# Shaping a nanobody against an archaeal protein

Our target is a putative ATP-dependent zinc protease domain-containing protein from a Candidatus Woesearchaeota archaeon. The site spans strands, loops and a helical stretch, mixing hydrophobic side chains with positively charged ones.

Here is the target sequence, possibly one domain of the protein: MEKRAVYKGKSVVGLVEDVTVFGKNKGKKLRARIDTGATKSSIDKDLVKELGIGPVIGKRWVKSAHGTTLRPVVKIKIKLSKRKMNYKFTIADRKHMRYKILIGQNILQKHFLIDPSK

And here is our starting binder, a nanobody: QVKLEESGGGSVQAGGSLRLSCAASGHTIRDYVMGWFRQVPGKEREGVARILVEFDITWYADSVRDRFTISQDNAKNTVYLQMNSLKLEDTAIYYCTLEDLPDEGETPSRFVWGQGTQVTVSS

Here is the predicted structure of the unmutated complex.
């Protein structure tokens, strides 16, 4: 079965995708989790350090199973499925998570469709 | 009330080093961005270095990159600015700041400012 890259003008993404993240230095290509259950995207603190991402511009309360935590917010240029744009990310400690970048609804909502088989 | 007390300023020959300290009282620095600004008389103040204390993430102005290092000692509620390879153009009043970030980044940050400490670099 042929995997669709574009459908009705939107980029089709799976549950995990290659993302290029651009910081002050050169960009870095890595695997990111596509998460329709997350309203905001997040990035690991160590990746922020590595790429010189910043400056931090704000904060956001993020609800979890253990309550609400306050996370810093940065604006990051990324490339996902050939779309290169700036988006807000919360900074979190993702040291022990499989994926250092989580792509949430704030990125997915307008230009992307999700195909779990992809 | 948060109060910031700078120390460590003074006069130094070009090429020398100084270490500024900023002790905060009235609030823990862990949840804030701490930083240093500087102002040369007759010019706009400029950001020098910032640190997101919780994650120990730092940012620097291009003019000081690789010469200045911001660091923190959360246990002492204090941040430092190590200034190496000082140049004449580094002469300024240096202000410590505590930056309370706006919700979702839609408005400017609120800042608490220290009194400032003079750094004078001579040839």
């Amino acid at each position: 079965m042929e995997k669709r890259a574009v459908y009705k003008g939107k980029s089709v993404v799976g549950l995990v995708e290659d993302v290029t993240v651009f910081g002050k230095n050169k960009g870095k290509k890595l695997r990111a989790r596509i998460d329709t259950g997350a309203t905001k995207s997040s990035i690991d603190k160590d990746l922020v350090k590595e790429l010189g991402i910043g400056p931090v511009i704000g904060k956001r309360w993020v609800k979890s199973a253990h309550g609400t935590t306050l996370r810093p917010v940065v604006k990051i240029k990324i490339k996902l499925s050939k779309r290169k744009m700036n988006y807000k990310f919360t900074i979190a400690d993702r040291k022990h998570m499989r994926y250092k970048i989580l792509i949430g609804q704030n990125i997915l909502q307008k230009h992307f469709l999700i195909d779990p088989s992809k | 009330q948060v109060k910031l007390e700078e120390s460590g300023g003074g006069s130094v020959q070009a090429g020398g080093s100084l270490r500024l300290s900023c002790a905060a009282s009235g609030h823990t620095i862990r949840d804030y961005v701490m930083g240093w600004f500087r102002q040369v008389p007759g010019k706009e103040r400029e950001g020098v270095a910032r640190i997101l204390v919780e994650f120990d993430i730092t940012w620097y102005a291009d003019s000081v990159r690789d010469r200045f290092t911001i660091s923190q000692d959360n246990a002492k509620n204090t941040v430092y600015l190590q200034m190496n390879s000082l140049k004449l153009e580094d002469t300024a009043i240096y202000y410590c700041t505590l930056e309370d970030l706006p919700d979702e980044g839609e408005t400017p940050s609120r800042f608490v400012w220290g009194q400032g400490t003079q750094v004078t670099v001579s040839s």

Numbering is sequential along each chain, with no antibody scheme. Every structure and binding outcome here comes from computation rather than experiment. Each variant mutates the working design, our best binder so far.

## 1. Arg50 to Phe, Glu54 to Arg

With Arg50 to Phe and Glu54 to Arg, both in CDR2, the predicted interaction suffers badly. Arg50 hydrogen-bonds to the backbone of target Val56, which a phenyl ring cannot do, and Phe50 finds no steady contact. Position 54 only grazes the target either way, though added positive charge may be unwelcome at this lysine-rich site.

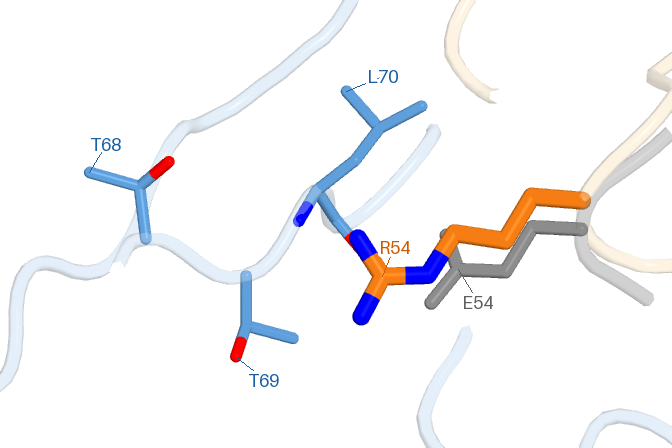
Glu54 to Arg, with the old side chain gray, the new one orange, and target Thr68, Thr69 and Leu70 blue. Each close-up shows one of several predicted models, with close polar atoms joined by dashes; the text goes by what most predictions agree on, which may be fewer bonds.

## 2. Arg50 to Ser, Gly105 to Thr

After Arg50 to Ser and, in CDR3, Gly105 to Thr, the binder is expected to hold on far more loosely than the working design. It cannot be placed reliably on the target. Serine is probably too short to reach target Val56, while threonine may crowd the strand that Gly105 skims.

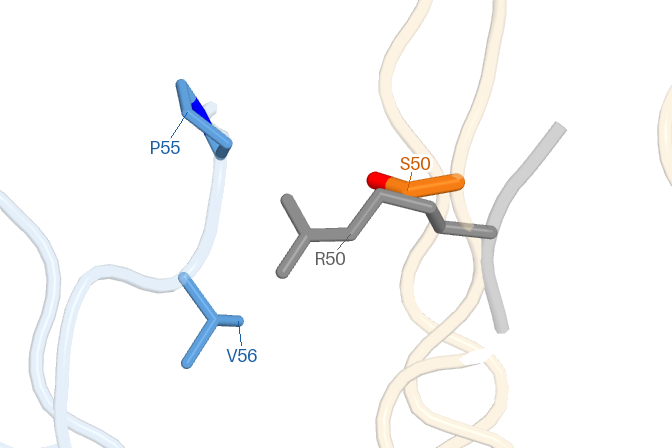
Arg50 to Ser, with target Pro55 and Val56.

## 3. Pro102 to Lys

Next is the binder carrying Pro102 to Lys, which underperforms the working design in predicted binding. This CDR3 position keeps its backbone hydrogen bond with target Lys59 but stops resting against Gly58. Binder Asp100 also loses its salt bridge to that lysine, so proline's rigidity may help organize the loop.

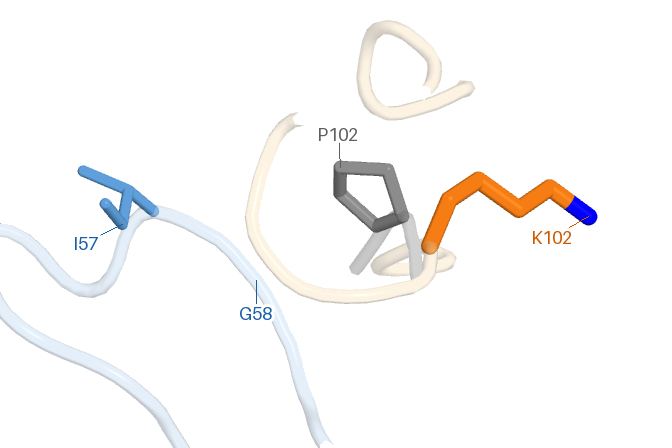
Pro102 to Lys, with target Ile57 and Gly58.

## 4. Ile57 to Val, Glu104 to Ala

Here we examine Ile57 to Val with Glu104 to Ala. Computed binding is greatly diminished, with no dependable model of the complex. The binder's Ile57, in CDR2, nestles against target Val48, Lys49 and Ile91, and its Glu104, in CDR3, forms a salt bridge with target Arg60. Either trimming the former or neutralizing the latter could be responsible.

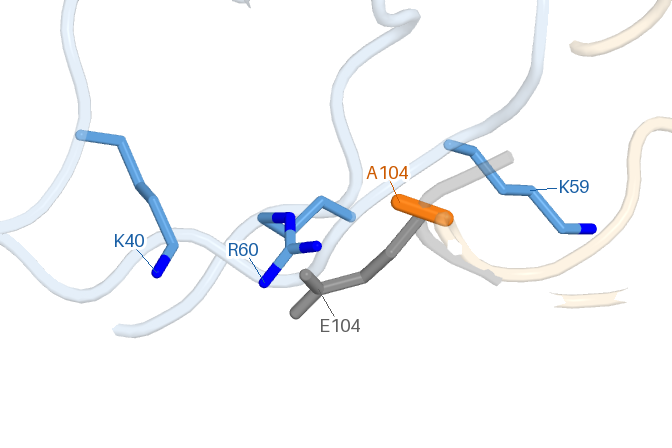
Glu104 to Ala, with target Lys40, Lys59 and Arg60.

## 5. Thr107 to Ser, Pro108 to Ser

With Thr107 to Ser and Pro108 to Ser, the modelled interaction benefits. Neither CDR3 position touches the target steadily, before or after. Elsewhere, binder Pro102 gains contact with target Ile57, while binder Glu104 loses its salt bridge. Perhaps a more flexible loop settles differently along the strand. We carry both mutations forward.

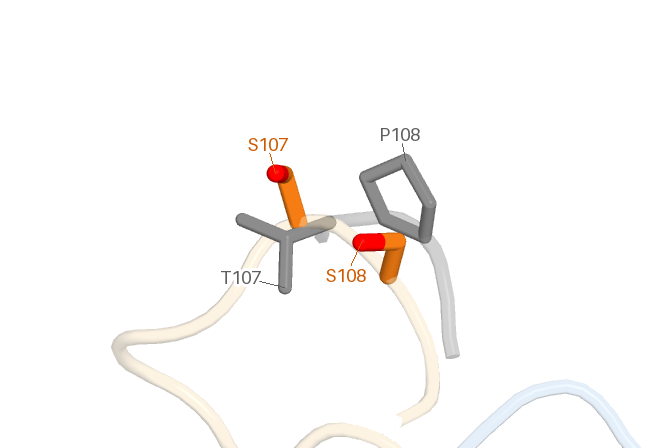
Thr107 to Ser and Pro108 to Ser, with no target residue near enough to draw.

## 6. Arg50 to Lys, Phe55 to Leu

After Arg50 to Lys and Phe55 to Leu, the predicted grip is much looser than the working design's. Phe55, in CDR2, sits among target Lys45, Pro72, Ile91 and Ala92. Leucine keeps the backbone hydrogen bond to target Lys49 but lies against Pro72 alone, suggesting it underfills the space.

Position 50 now makes only glancing contact as either residue. Binder Trp59 also loses its hydrogen bond to target Ile53 and its contact with Val56.

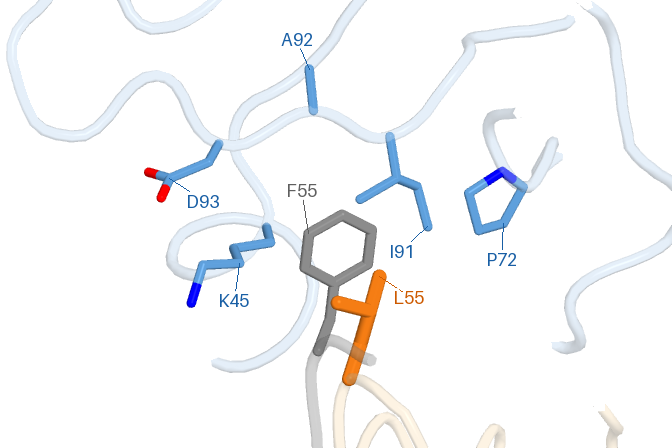
Phe55 to Leu, with target Lys45, Pro72, Ile91, Ala92 and Asp93.

## 7. Phe55 to Asn, Leu101 to Gly

Now take the binder carrying Phe55 to Asn and Leu101 to Gly, which falls far below the working design in computed binding. No convincing bound arrangement emerges. Asparagine offers a small polar group to a largely nonpolar patch, and glycine removes the CDR3 side chain covering target Val56, Gly58 and Lys59. Both plausibly hurt.

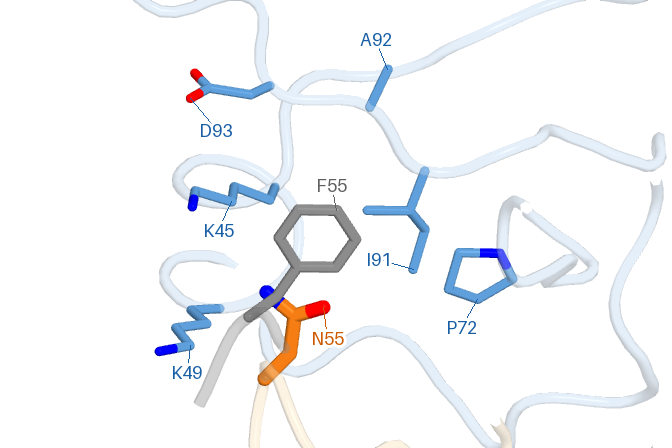
Phe55 to Asn, with target Lys45, Lys49, Pro72, Ile91, Ala92 and Asp93.

## 8. Phe55 to Arg, Asp103 to Asn

Let's consider Phe55 to Arg with Asp103 to Asn. Predicted binding drops sharply, and the binder's placement becomes uncertain. Arginine would bring positive charge beside target Lys45, while asparagine removes a CDR3 negative charge beside target Lys59. Both seem ill suited to this surface.

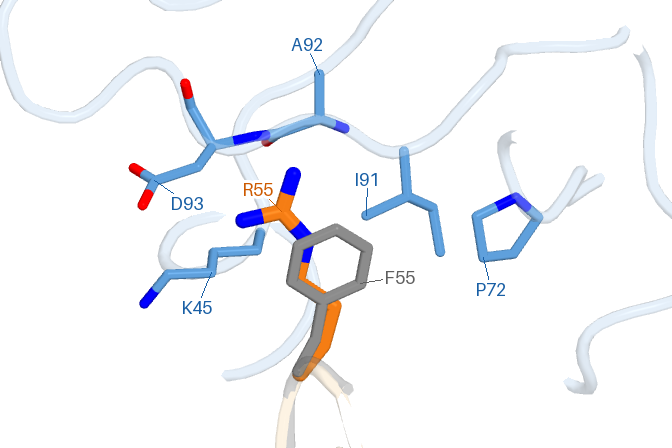
Phe55 to Arg, overlaid on the earlier design's pose, with target Lys45, Pro72, Ile91, Ala92 and Asp93.

## 9. Trp59 to Thr

The interaction between the target and the Trp59 to Thr variant is predicted to suffer. This CDR2 tryptophan spreads across target Gly54, Pro55 and Val56 and hydrogen-bonds to the backbone of Ile53. Threonine merely brushes Pro55, and binder Phe55 loses touch with target Ala92. The broad indole ring, with its hydrogen-bond donor, apparently suits this loop.

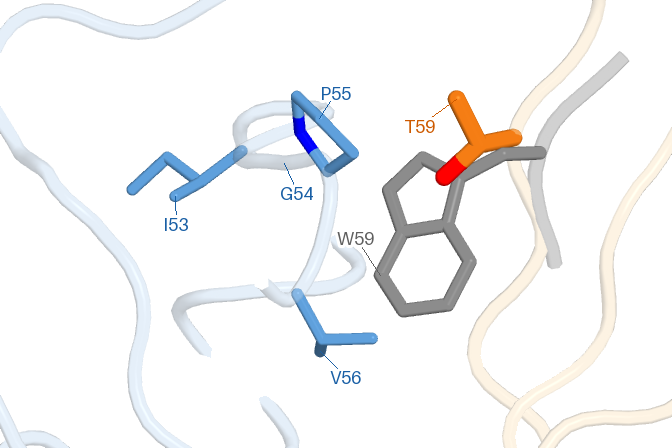
Trp59 to Thr, with target Ile53, Gly54, Pro55 and Val56.

## 10. Pro102 to Val, Glu104 to Gly

After Pro102 to Val and Glu104 to Gly, the modelled hold is far weaker than the working design's. Pro102 lies along target Ile57 and Gly58, and binder Glu104 leans on target Arg60. Losing proline and adding glycine could slacken CDR3, but we have no trustworthy structure to check.

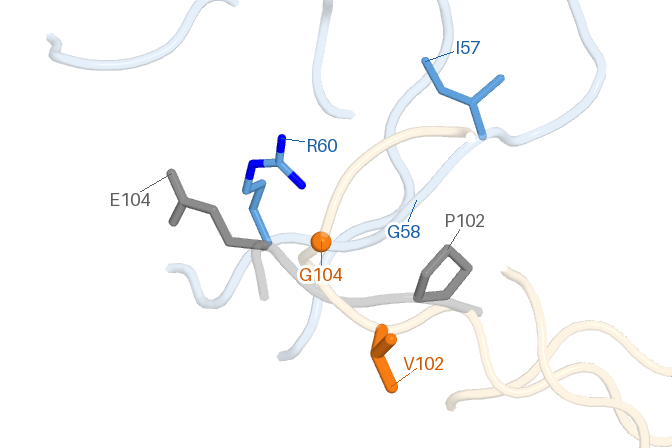
Pro102 to Val and Glu104 to Gly, with target Ile57, Gly58 and Arg60.

## 11. Asp56 to Trp, Asp100 to Trp

This binder carries Asp56 to Trp and Asp100 to Trp, and it greatly underperforms the working design in predicted binding. Position 56, in CDR2, just skims target Lys49 either way. Trp100 gives up the salt bridge to target Lys59 and gains no stable contact, making it the likelier culprit.

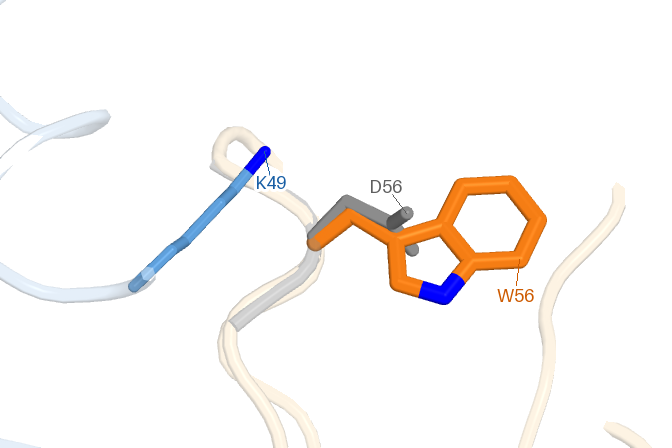
Asp56 to Trp, with target Lys49.

## 12. Thr58 to Ala

Here we examine Thr58 to Ala. Computed binding is enhanced by it. Neither side chain at this CDR2 position makes lasting target contact, though binder Arg65, in the framework, comes to rest against target Lys24. The contacts do not really explain the gain. Ala58 joins the working design.

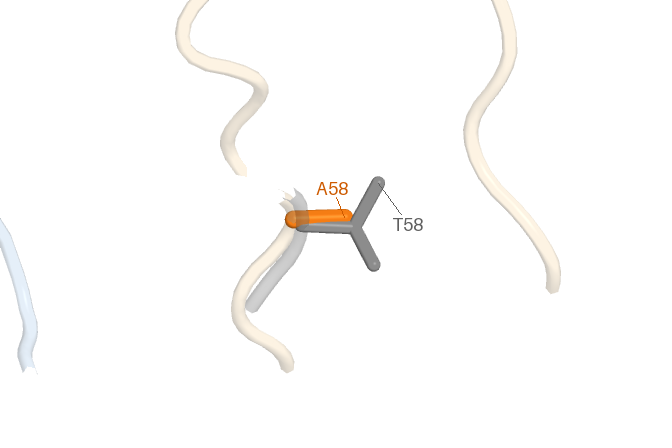
Thr58 to Ala, with no target residue near enough to draw.

## 13. Ile57 to Val, Pro102 to Arg

With Ile57 to Val and Pro102 to Arg, the predicted interaction suffers heavily. The shorter valine retains target Lys49 but loses Lys45, Val48 and Ile91. Binder Arg102 adds a hydrogen bond to the backbone of target Ile57, yet approaches target Lys88. Lost packing and charge repulsion may outweigh the new hydrogen bonding.

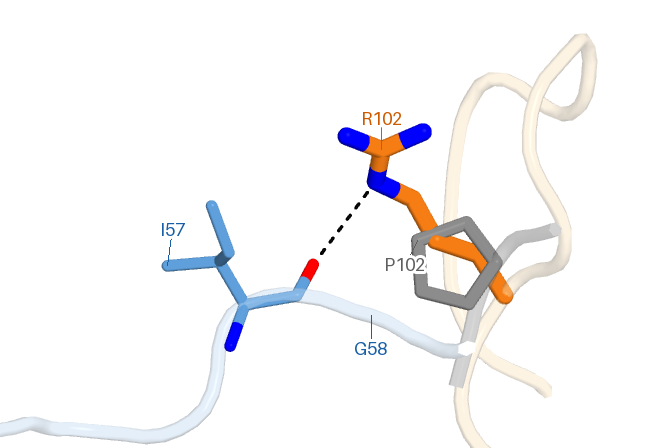
Pro102 to Arg, with target Ile57 and Gly58.

## 14. Glu54 to Ile, Phe111 to Tyr

After Glu54 to Ile and Phe111 to Tyr, the binder is expected to hold on more tightly than the working design. Glu54 has no regular partner, whereas Ile54 meets target Leu70, and binder Asp31, in CDR1, now touches target Trp61. Position 111, in CDR3, still lacks steady contact. The hydrophobic pairing with Leu70 is the likelier cause, though it is never tested alone. We keep both mutations.

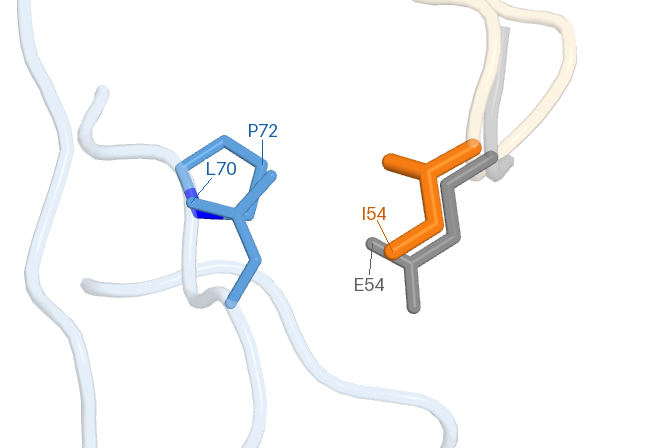
Glu54 to Ile, with target Leu70 and Pro72.

## 15. Asp103 to Tyr, Gly105 to Asp

Next is the binder carrying Asp103 to Tyr and Gly105 to Asp, which roughly matches the working design in predicted binding. Tyr103 keeps contact with target Lys59 and adds Trp61, while position 105 remains unengaged. However, binder Asp31 and Ile54 lose their contacts with target Trp61 and Leu70, possibly cancelling the gain. We keep neither mutation.

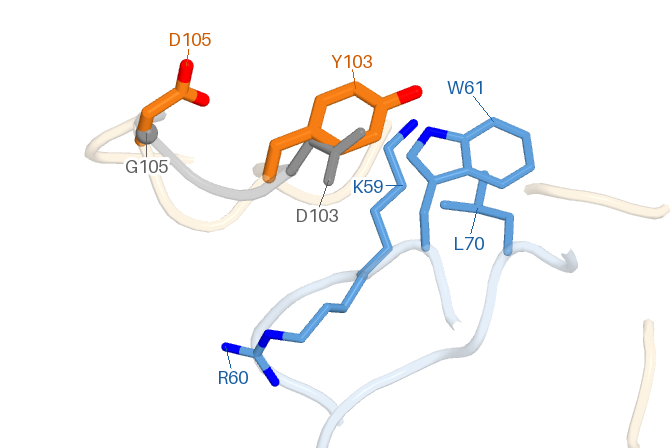
Asp103 to Tyr and Gly105 to Asp, with target Lys59, Arg60, Trp61 and Leu70.

## 16. Leu101 to Phe

Let's consider Leu101 to Phe. Modelled binding is greatly diminished. The ring still covers target Val56 and Gly58, but packing against Lys59 gives way to a backbone hydrogen bond. Although binder Asp103 gains a hydrogen bond to target Trp61, binder Arg50 loses its bond to Val56, and binder Trp59 slips off target Pro55. The extra bulk may displace CDR2.

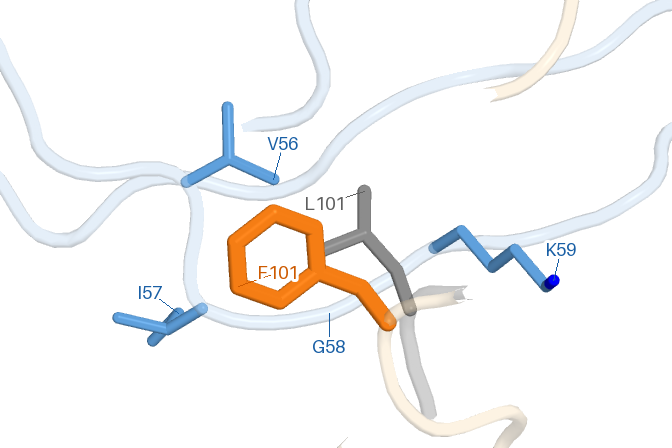
Leu101 to Phe, with target Val56, Ile57, Gly58 and Lys59.

## What this target wants

The best design is variant 14, predicted to bind far better than the start. It combines Glu54 to Ile, Thr58 to Ala, Thr107 to Ser, Pro108 to Ser and Phe111 to Tyr.

Here is its sequence: QVKLEESGGGSVQAGGSLRLSCAASGHTIRDYVMGWFRQVPGKEREGVARILVIFDIAWYADSVRDRFTISQDNAKNTVYLQMNSLKLEDTAIYYCTLEDLPDEGESSSRYVWGQGTQVTVSS

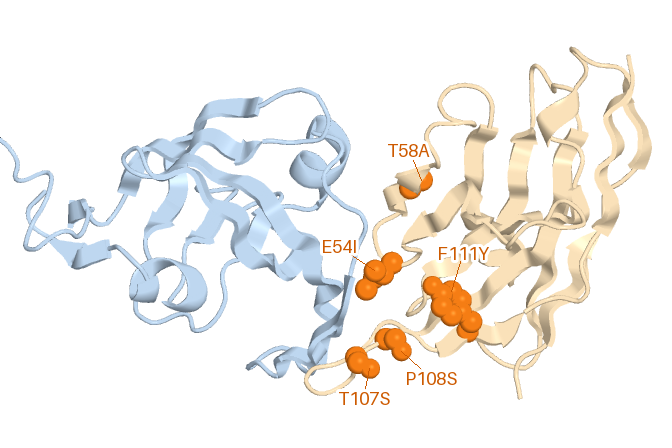
The final complex, with the target pale blue, the binder pale orange, and side chains that differ from the start as orange spheres.

In CDR2, the predictions favor an aromatic ring at 55 and isoleucine at 57 for the patch around target Val48, Pro72 and Ile91. They favor Arg50 and Trp59 as hydrogen-bond donors to the target's loop backbone, and probably a hydrophobic residue at 54 beside target Leu70.

In CDR3, they favor an acidic residue at 100 facing target Lys59, leucine at 101 and proline at 102 along the strand, and Glu104 beside target Arg60. The evidence is cleanest for binder Trp59, Leu101 and Pro102, each mutated alone. The other contact preferences are inferred from paired mutations.

The predictions discourage shrinking the central hydrophobic side chains, putting a bulky ring at 101, or adding positive charge near the target's lysines. They favor keeping that core intact and adjusting nearby positions that have no steady contact to lose.